The binder, a nanobody, covers a surface of glutaredoxin where a largely nonpolar patch around a cysteine and a proline adjoins exposed backbone flanked by arginines and aspartates.

Target sequence: MPAVRMYSTRICPYCMMAERLLNQKGVQVEKILIDHDREQMQKMIELTQRRTVPQIFIGEYHVGGYDDLVALEVAGKLDELLKAD

Starting nanobody: QVQLQESGGGLVQAGGSLRLSCAASGRTFSIGLMGWYRQAPGKEREFVATILWNGGTLYADSVKGRFTISRDNAKNTVYLQMNSLKPEDTAVYYCAADNGKGGEMPIFPEDWDYWGQGTQVTVSS

Predicted structure:
């Protein structure tokens, strides 16, 4: 099972929703809090070209935000990504 | 194309309560989240509370347990019930809304899509 990482802030409703969905899949999400971590914030912006959270990664695959995660689930592809390697 | 109008601010003694309202008008169907920020003189704008289209809520630690955000979908209005007010709650309170594109929220306040004009809340000791 690939590592699942999520760039987040302490106060982020969409991050909470994304984490809840992933937890329901039996996944422990590694949250990367950027509120007071300028290096991680700049890394997220560089990797994604976005100034928004959540930014979700399954392994090296950039999923995007909560809506992107839901779209993978609805399409039946989220389980496949979580099983890879 | 969304306008936000705050109301309900004023002067109140410490320990008192106020209820702020934020009425949204225009193309309100695209709003994914609404919330409140506040700014005291000489300080940066500070997050207070947010509510999602689906009713999910989050609060800053400084107001948790004292403030409640709620929404009336029929009126496109968000409320902030502020109880047990303290002098440090004195600030201009701003309503903000964001489309929440992609199920994402901005990390910087200046990137939110829409802002109200602000309403003054003053808590006297």
């Amino acid at each position: 099972m690939p590592a699942v990482r999520m760039y987040s802030t302490r106060i982020c409703p969409y991050c909470m929703m994304a984490e809840r969905l992933l937890n329901q899949k039996g996944v422990q999400v590694e949250k990367i809090l950027i509120d007071h971590d300028r290096e991680q914030m700049q890394k997220m912006i560089e990797l994604t070209q976005r100034r928004t959270v959540p930014q979700i990664f399954i392994g090296e695959y950039h999923v995007g935000g909560y809506d992107d995660l839901v779209a993978l689930e609805v399409a039946g592809k989220l389980d496949e990504l979580l099983k890879a390697d | 194309q969304v306008q936000l109008q705050e109301s309900g601010g004023g002067l109140v003694q410490a320990g008192g309560s106020l209820r702020l309202s934020c009425a949204a008008s225009g193309r309100t169907f695209s709003i994914g989240l609404m919330g409140w920020y506040r700014q005291a003189p000489g300080k940066e704008r500070e997050f207070v509370a947010t509510i999602l289209w689906n009713g999910g809520t989050l609060y800053a630690d400084s107001v948790k347990g004292r403030f409640t955000i709620s929404r009336d979908n029929a009126k496109n209005t968000v409320y902030l019930q502020m109880n047990s007010l303290k002098p440090e709650d004195t600030a201009v309170y701003y309503c903000a809304a964001d489309n929440g594109k992609g199920g994402e929220m901005p990390i910087f306040p200046e990137d939110w899509d829409y802002w109200g004009q602000g309403t003054q809340v003053t808590v006297s000791s």

All structures here are modelled, so every effect on binding is a prediction, not a measurement. Numbering is sequential along each chain, with no antibody scheme. Each mutation is made in the running best binder, initially the starting nanobody.

## Gly103Ala

Would the Gly103Ala mutant outcompete the running best for the target?

Result: No, it is predicted to lose. This CDR3 glycine hydrogen-bonds through its backbone to target Tyr66 and Asp67. Alanine rests against both, and against target Tyr14, but loses the bonds. Even a methyl group seems to keep the backbone from settling in.

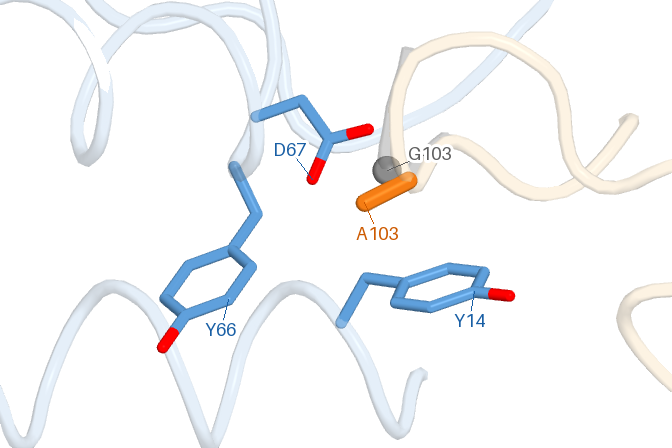
Gly103Ala beside target Tyr14, Tyr66 and Asp67, with the old residue gray, the new one orange and the target blue. Each close-up shows one of several predicted models, with close polar atoms joined by dashes; the text counts only contacts that most of the models share.

## Glu104Lys

Is the Glu104Lys mutant a poorer binder than the running best?

Result: Yes, far poorer in the model. The CDR3 glutamate forms a salt bridge with target Arg50 and hydrogen bonds with target Thr52, Gln55 and the Gly65 backbone. Lysine merely lies against Thr52, its positive charge probably unsuited to a site that holds a carboxylate.

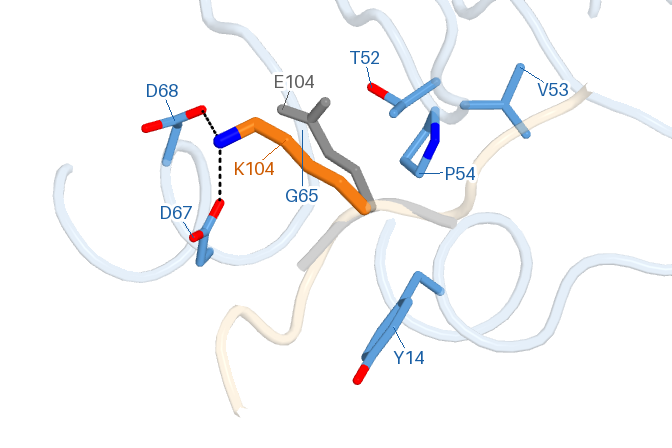
Glu104Lys near target Thr52, Gly65, Asp67 and Asp68.

## Met105Arg

True or false: with Met105Arg, the nanobody no longer binds as well as the running best.

Result: True, predicted binding is much weaker. The CDR3 methionine covers target Cys12 and Pro13. Arginine leaves them, keeps the backbone bond to target Val53, and hydrogen-bonds to target Thr9 and the Ile11 backbone. Polar bonds apparently cannot replace the nonpolar fit.

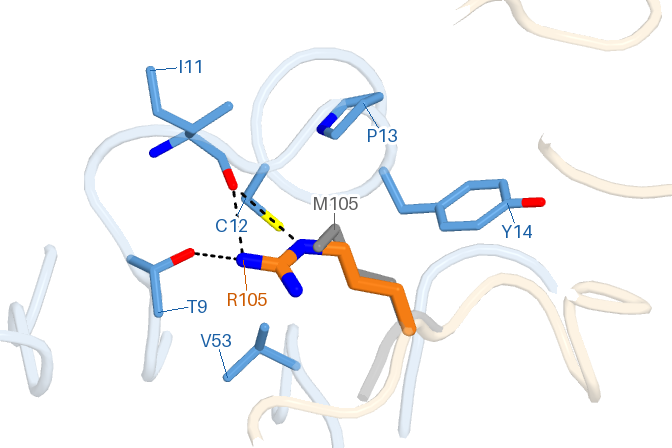
Met105Arg among target Thr9, Ile11, Cys12, Pro13 and Val53.

## Phe108Thr

Is Phe108Thr bad news for binding?

Result: Yes, modelled binding suffers. The CDR3 phenylalanine leans on target Met41 and Arg51. Threonine makes no lasting contact, and binder Glu110 loses its salt bridge to Arg51. Whether either loss causes the decline is unclear.

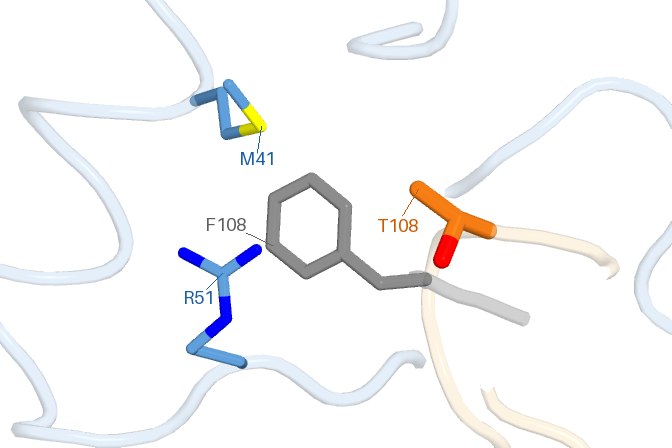
Phe108Thr beside target Met41 and Arg51.

## Glu104Asp

Does Glu104Asp do anything to binding at all?

Result: Yes, it greatly weakens predicted binding. Aspartate keeps the charge and the hydrogen bond to target Thr52, but loses target Arg50, Gln55 and Gly65. One methylene shorter, it probably cannot reach them.

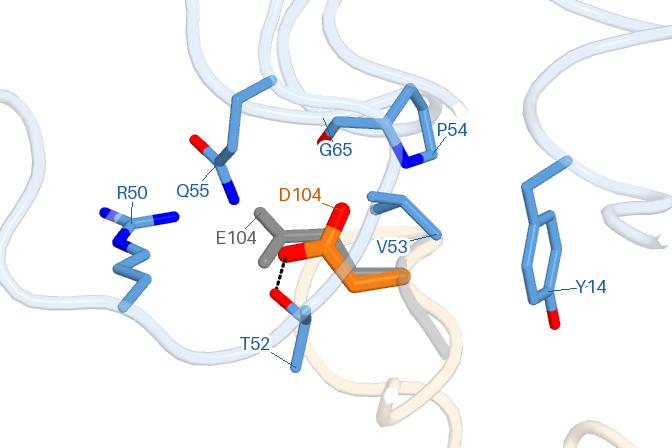
Glu104Asp among target Arg50, Thr52, Gln55 and Gly65.

## Ile107Val

Is the Ile107Val mutant worse at binding than the running best?

Result: No, they are predicted to be comparable. In CDR3, valine retains the backbone bond to target Arg51 and still nestles against target Met41, Thr52 and Val53, exchanging Ile34 for Thr9. A smaller branched side chain seems sufficient, although packing on Arg51 and binder Glu110's salt bridge both go.

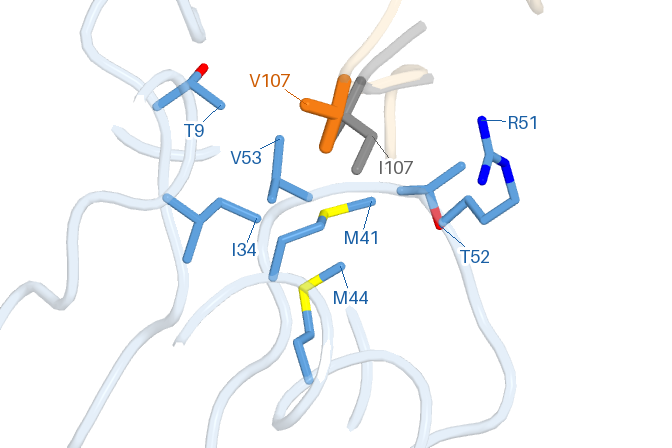
Ile107Val among target Thr9, Ile34, Met41, Arg51 and Val53.

## Gly103Asn

Would the Gly103Asn mutant outcompete the running best?

Result: No, it is expected to lose badly. The model cannot place this mutant reliably, so its contacts are unknown. A side chain may again obstruct glycine's backbone bonds to target Tyr66 and Asp67.

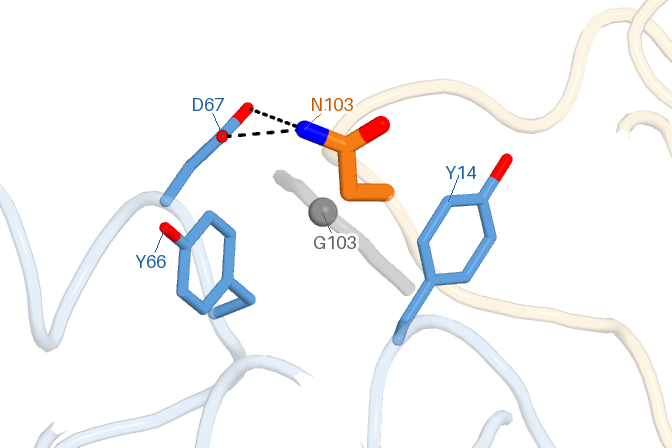
Gly103Asn with target Tyr14, Tyr66 and Asp67.

## Leu52Val

Is the Leu52Val mutant a poorer binder than the running best?

Result: No, it is modelled as equivalent. Shortening this CDR2 residue gives up target Met17 but preserves contact with target Pro13 and Tyr14. New contacts from binder Leu33 to Tyr14 and binder Gly102 to target Tyr66 may compensate.

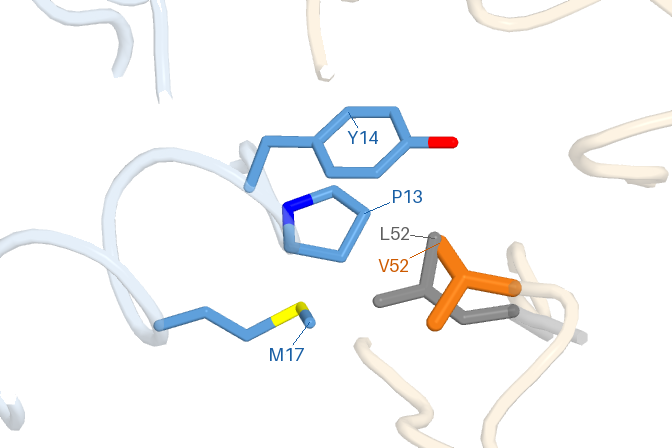
Leu52Val beside target Pro13, Tyr14 and Met17.

## Pro106Thr

True or false: with Pro106Thr, the nanobody no longer binds as well as the running best.

Result: True, computed binding drops sharply. Both residues only graze the target, but neighboring binder Ile107 loses its backbone bond to target Arg51 and its contact with target Thr52. Proline's rigid ring probably holds CDR3 in shape.

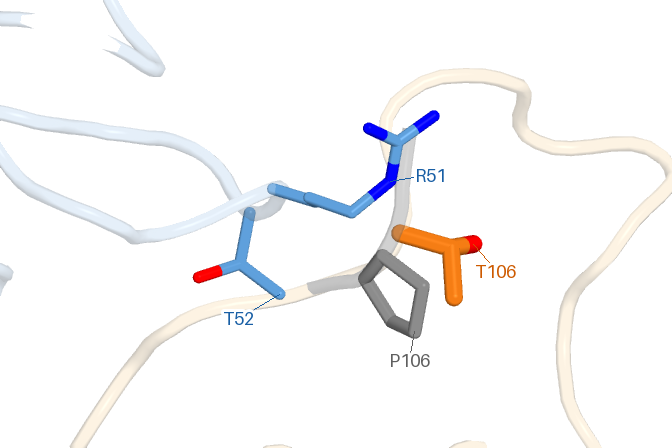
Pro106Thr near target Arg51 and Thr52.

## Gly102Asn

Is Gly102Asn bad news for binding?

Result: No, good news: predicted binding rises. This CDR3 position already pairs backbone to backbone with target Asp67 and now adds Tyr66, while binder Glu104 gains contact with target Val53. Less flexible than glycine, asparagine may steady the loop. This mutant becomes the running best.

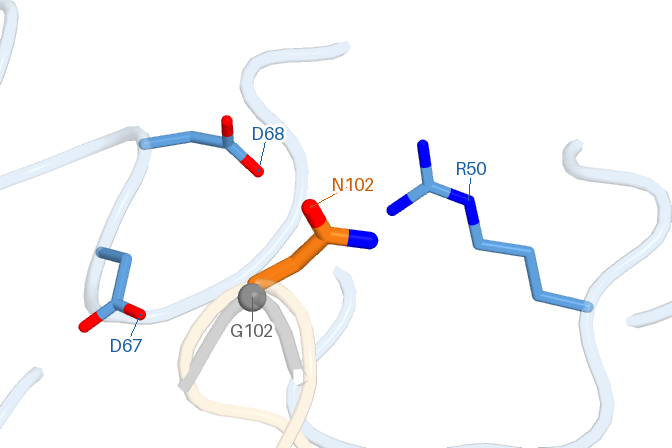
Gly102Asn near target Arg50, Asp67 and Asp68.

## Leu33Tyr

Does Leu33Tyr change binding at all?

Result: Yes, it weakens modelled binding. The CDR1 leucine only brushes target Tyr14, whereas tyrosine settles against it. That added contact does not explain the decline.

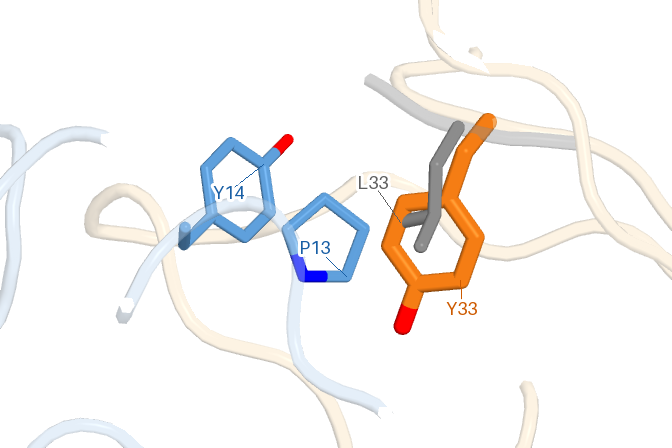
Leu33Tyr beside target Pro13 and Tyr14.

## Gly56Val

Is the Gly56Val mutant worse at binding than the running best?

Result: No, it is predicted to be better. The CDR2 glycine has no consistent partner, while valine lightly touches target Pro13 and Met16. Extra nonpolar cover may help, though such faint contact is thin evidence. Gly56Val joins Gly102Asn in the running best.

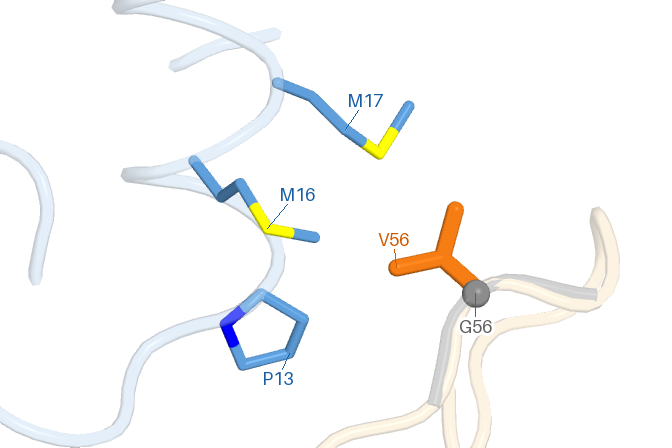
Gly56Val near target Pro13, Met16 and Met17.

## Met105Arg in a new background

Would Met105Arg, added to Gly56Val + Gly102Asn, outcompete the running best?

Result: No, it is expected to lose. Arginine again trades contact with target Pro13 for hydrogen bonds to target Thr9 and Ile11. The repeat suggests that a charged group is costly in this nonpolar spot.

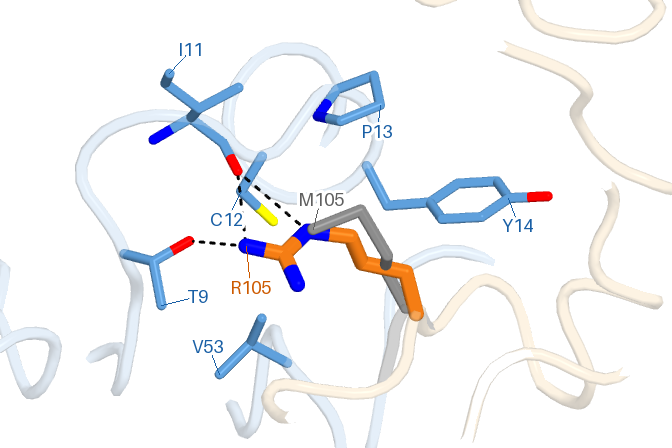
Met105Arg among target Thr9, Ile11, Pro13 and Val53.

## Phe108Glu

Is the Phe108Glu mutant a poorer binder than the running best?

Result: No, its computed binding is equivalent. Glutamate only skims target Met41 and Arg51, where the ring sits snugly, so aromatic packing appears dispensable in this background. A negative charge near Arg51 might make up the difference.

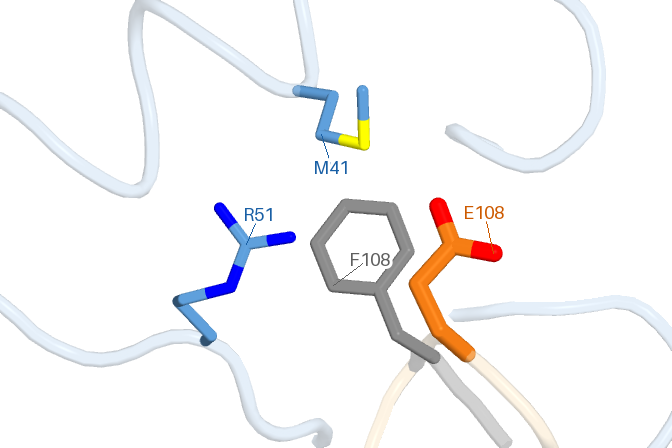
Phe108Glu beside target Met41 and Arg51.

## Phe108Trp

True or false: with Phe108Trp, the nanobody no longer binds as well as the running best.

Result: False, it is predicted to bind just as well. Tryptophan lies against target Met41 and Arg51 as phenylalanine does, and its larger ring system finds no new partner.

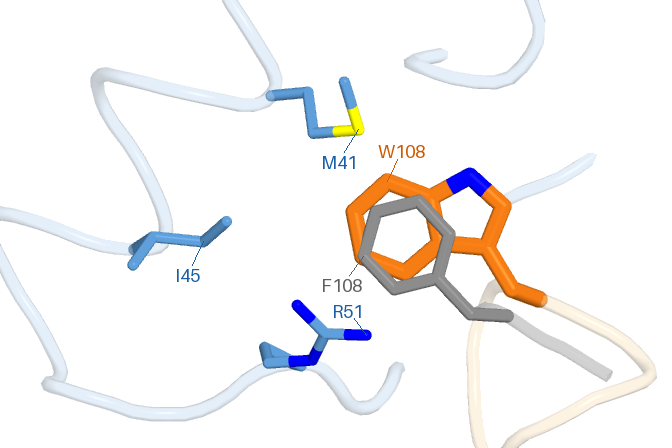
Phe108Trp beside target Met41, Ile45 and Arg51.

## Thr50Met

Is Thr50Met bad news for binding?

Result: No, the prediction is neutral. Either side chain at this CDR2 position meets target Pro13. Contacts from binder Asn54 to target Met17 and binder Pro106 to target Thr52 disappear without evident cost.

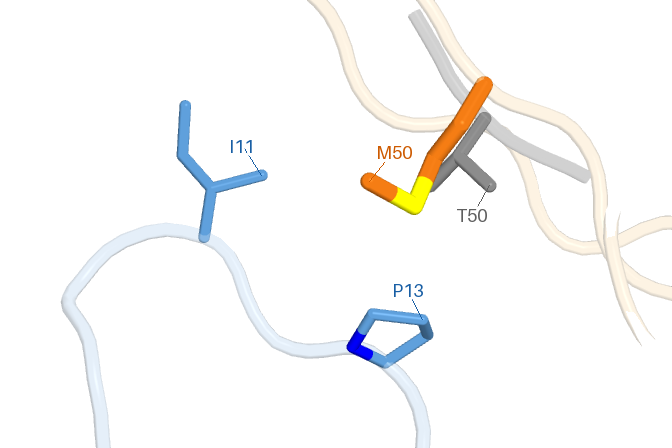
Thr50Met near target Ile11 and Pro13.

## Leu58Gly

Does Leu58Gly do anything to binding at all?

Result: Yes, it strengthens predicted binding. The CDR2 leucine spans target Ile11, Cys12, Pro13 and Met16, while glycine scarcely reaches Ile11 and Pro13. However, binder Leu33 now presses on target Pro13 and Tyr14, and binder Val56 on Pro13. Removing bulk may let these neighbors sit closer. The running best takes on Leu58Gly.

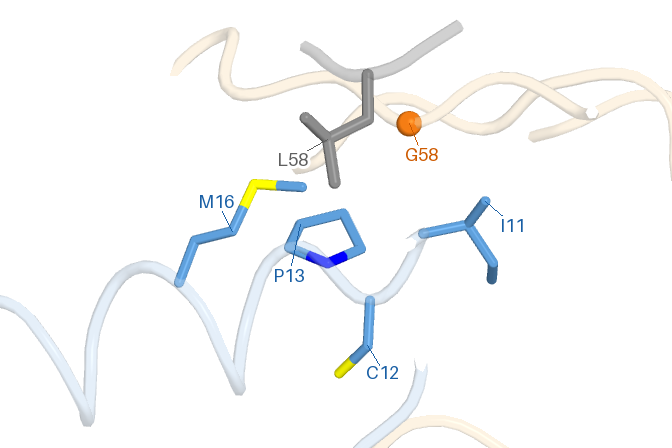
Leu58Gly beside target Ile11, Cys12, Pro13 and Met16.

## Gly103Arg

Is the Gly103Arg mutant worse at binding than the running best?

Result: Yes, far worse in the model. Arginine gains a salt bridge to target Asp67 and lies against target Tyr14 and Tyr66. Yet glycine's backbone bonds vanish, as does binder Asn102's bond to Tyr66. Close backbone approach seems to matter more here than complementary charge.

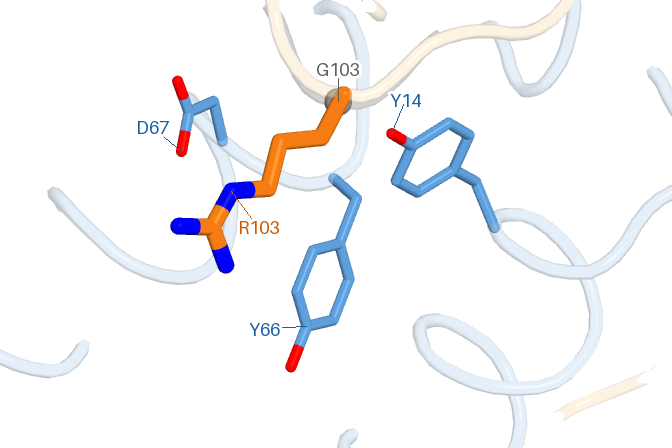
Gly103Arg beside target Tyr14, Tyr66 and Asp67.

## Asn102Glu

Would the Asn102Glu mutant outcompete the running best?

Result: Plausibly not; the model has them evenly matched. Glutamate preserves the backbone bonds to target Tyr66 and Asp67, despite sitting near the like charge of target Asp68. This position appears to work mainly through its backbone, and asparagine stays.

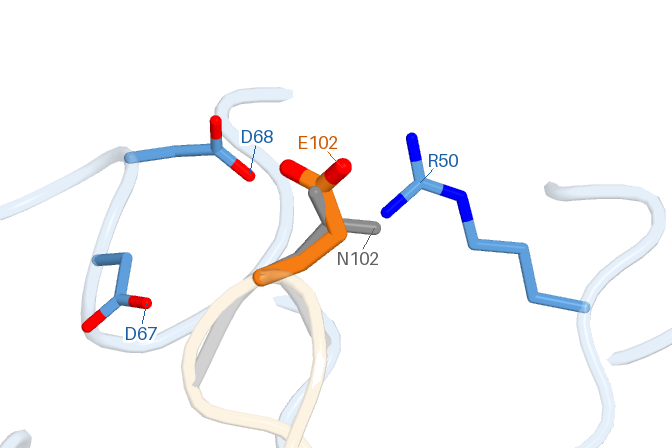
Asn102Glu near target Arg50, Asp67 and Asp68.

## What the target wants

The best design overall is Gly56Val + Leu58Gly + Gly102Asn. It is predicted to bind far better than the starting nanobody, with a confidently modelled interface.

Final sequence: QVQLQESGGGLVQAGGSLRLSCAASGRTFSIGLMGWYRQAPGKEREFVATILWNGVTGYADSVKGRFTISRDNAKNTVYLQMNSLKPEDTAVYYCAADNGKNGEMPIFPEDWDYWGQGTQVTVSS

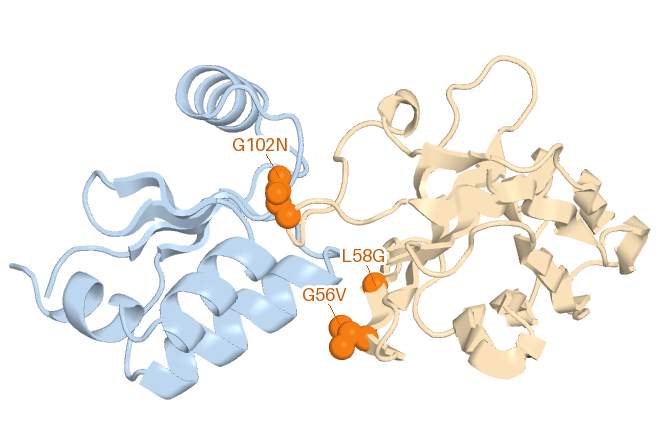
The final complex, with the target pale blue, the binder pale orange and the mutations Gly56Val + Leu58Gly + Gly102Asn as orange spheres.

The predictions favor a CDR3 whose backbone lies directly against target Tyr66 and Asp67, with glycine at binder position 103 and asparagine or glutamate at 102. They favor a full-length glutamate at 104 to reach target Arg50 and Gln55, nonpolar methionine at 105, proline at 106, and isoleucine or valine at 107. Position 108 accepts phenylalanine, tryptophan or glutamate. Binder Glu110 and Asp111 pair with target Arg51, though no mutation tests them directly.

Around target Pro13, the predictions favor modest nonpolar side chains with room to settle: leucine at binder position 33, leucine or valine at 52, and valine at 56 alongside glycine at 58. They argue against a side chain at 103, a shorter or positive one at 104, arginine at 105, threonine at 106 or 108, and tyrosine at 33.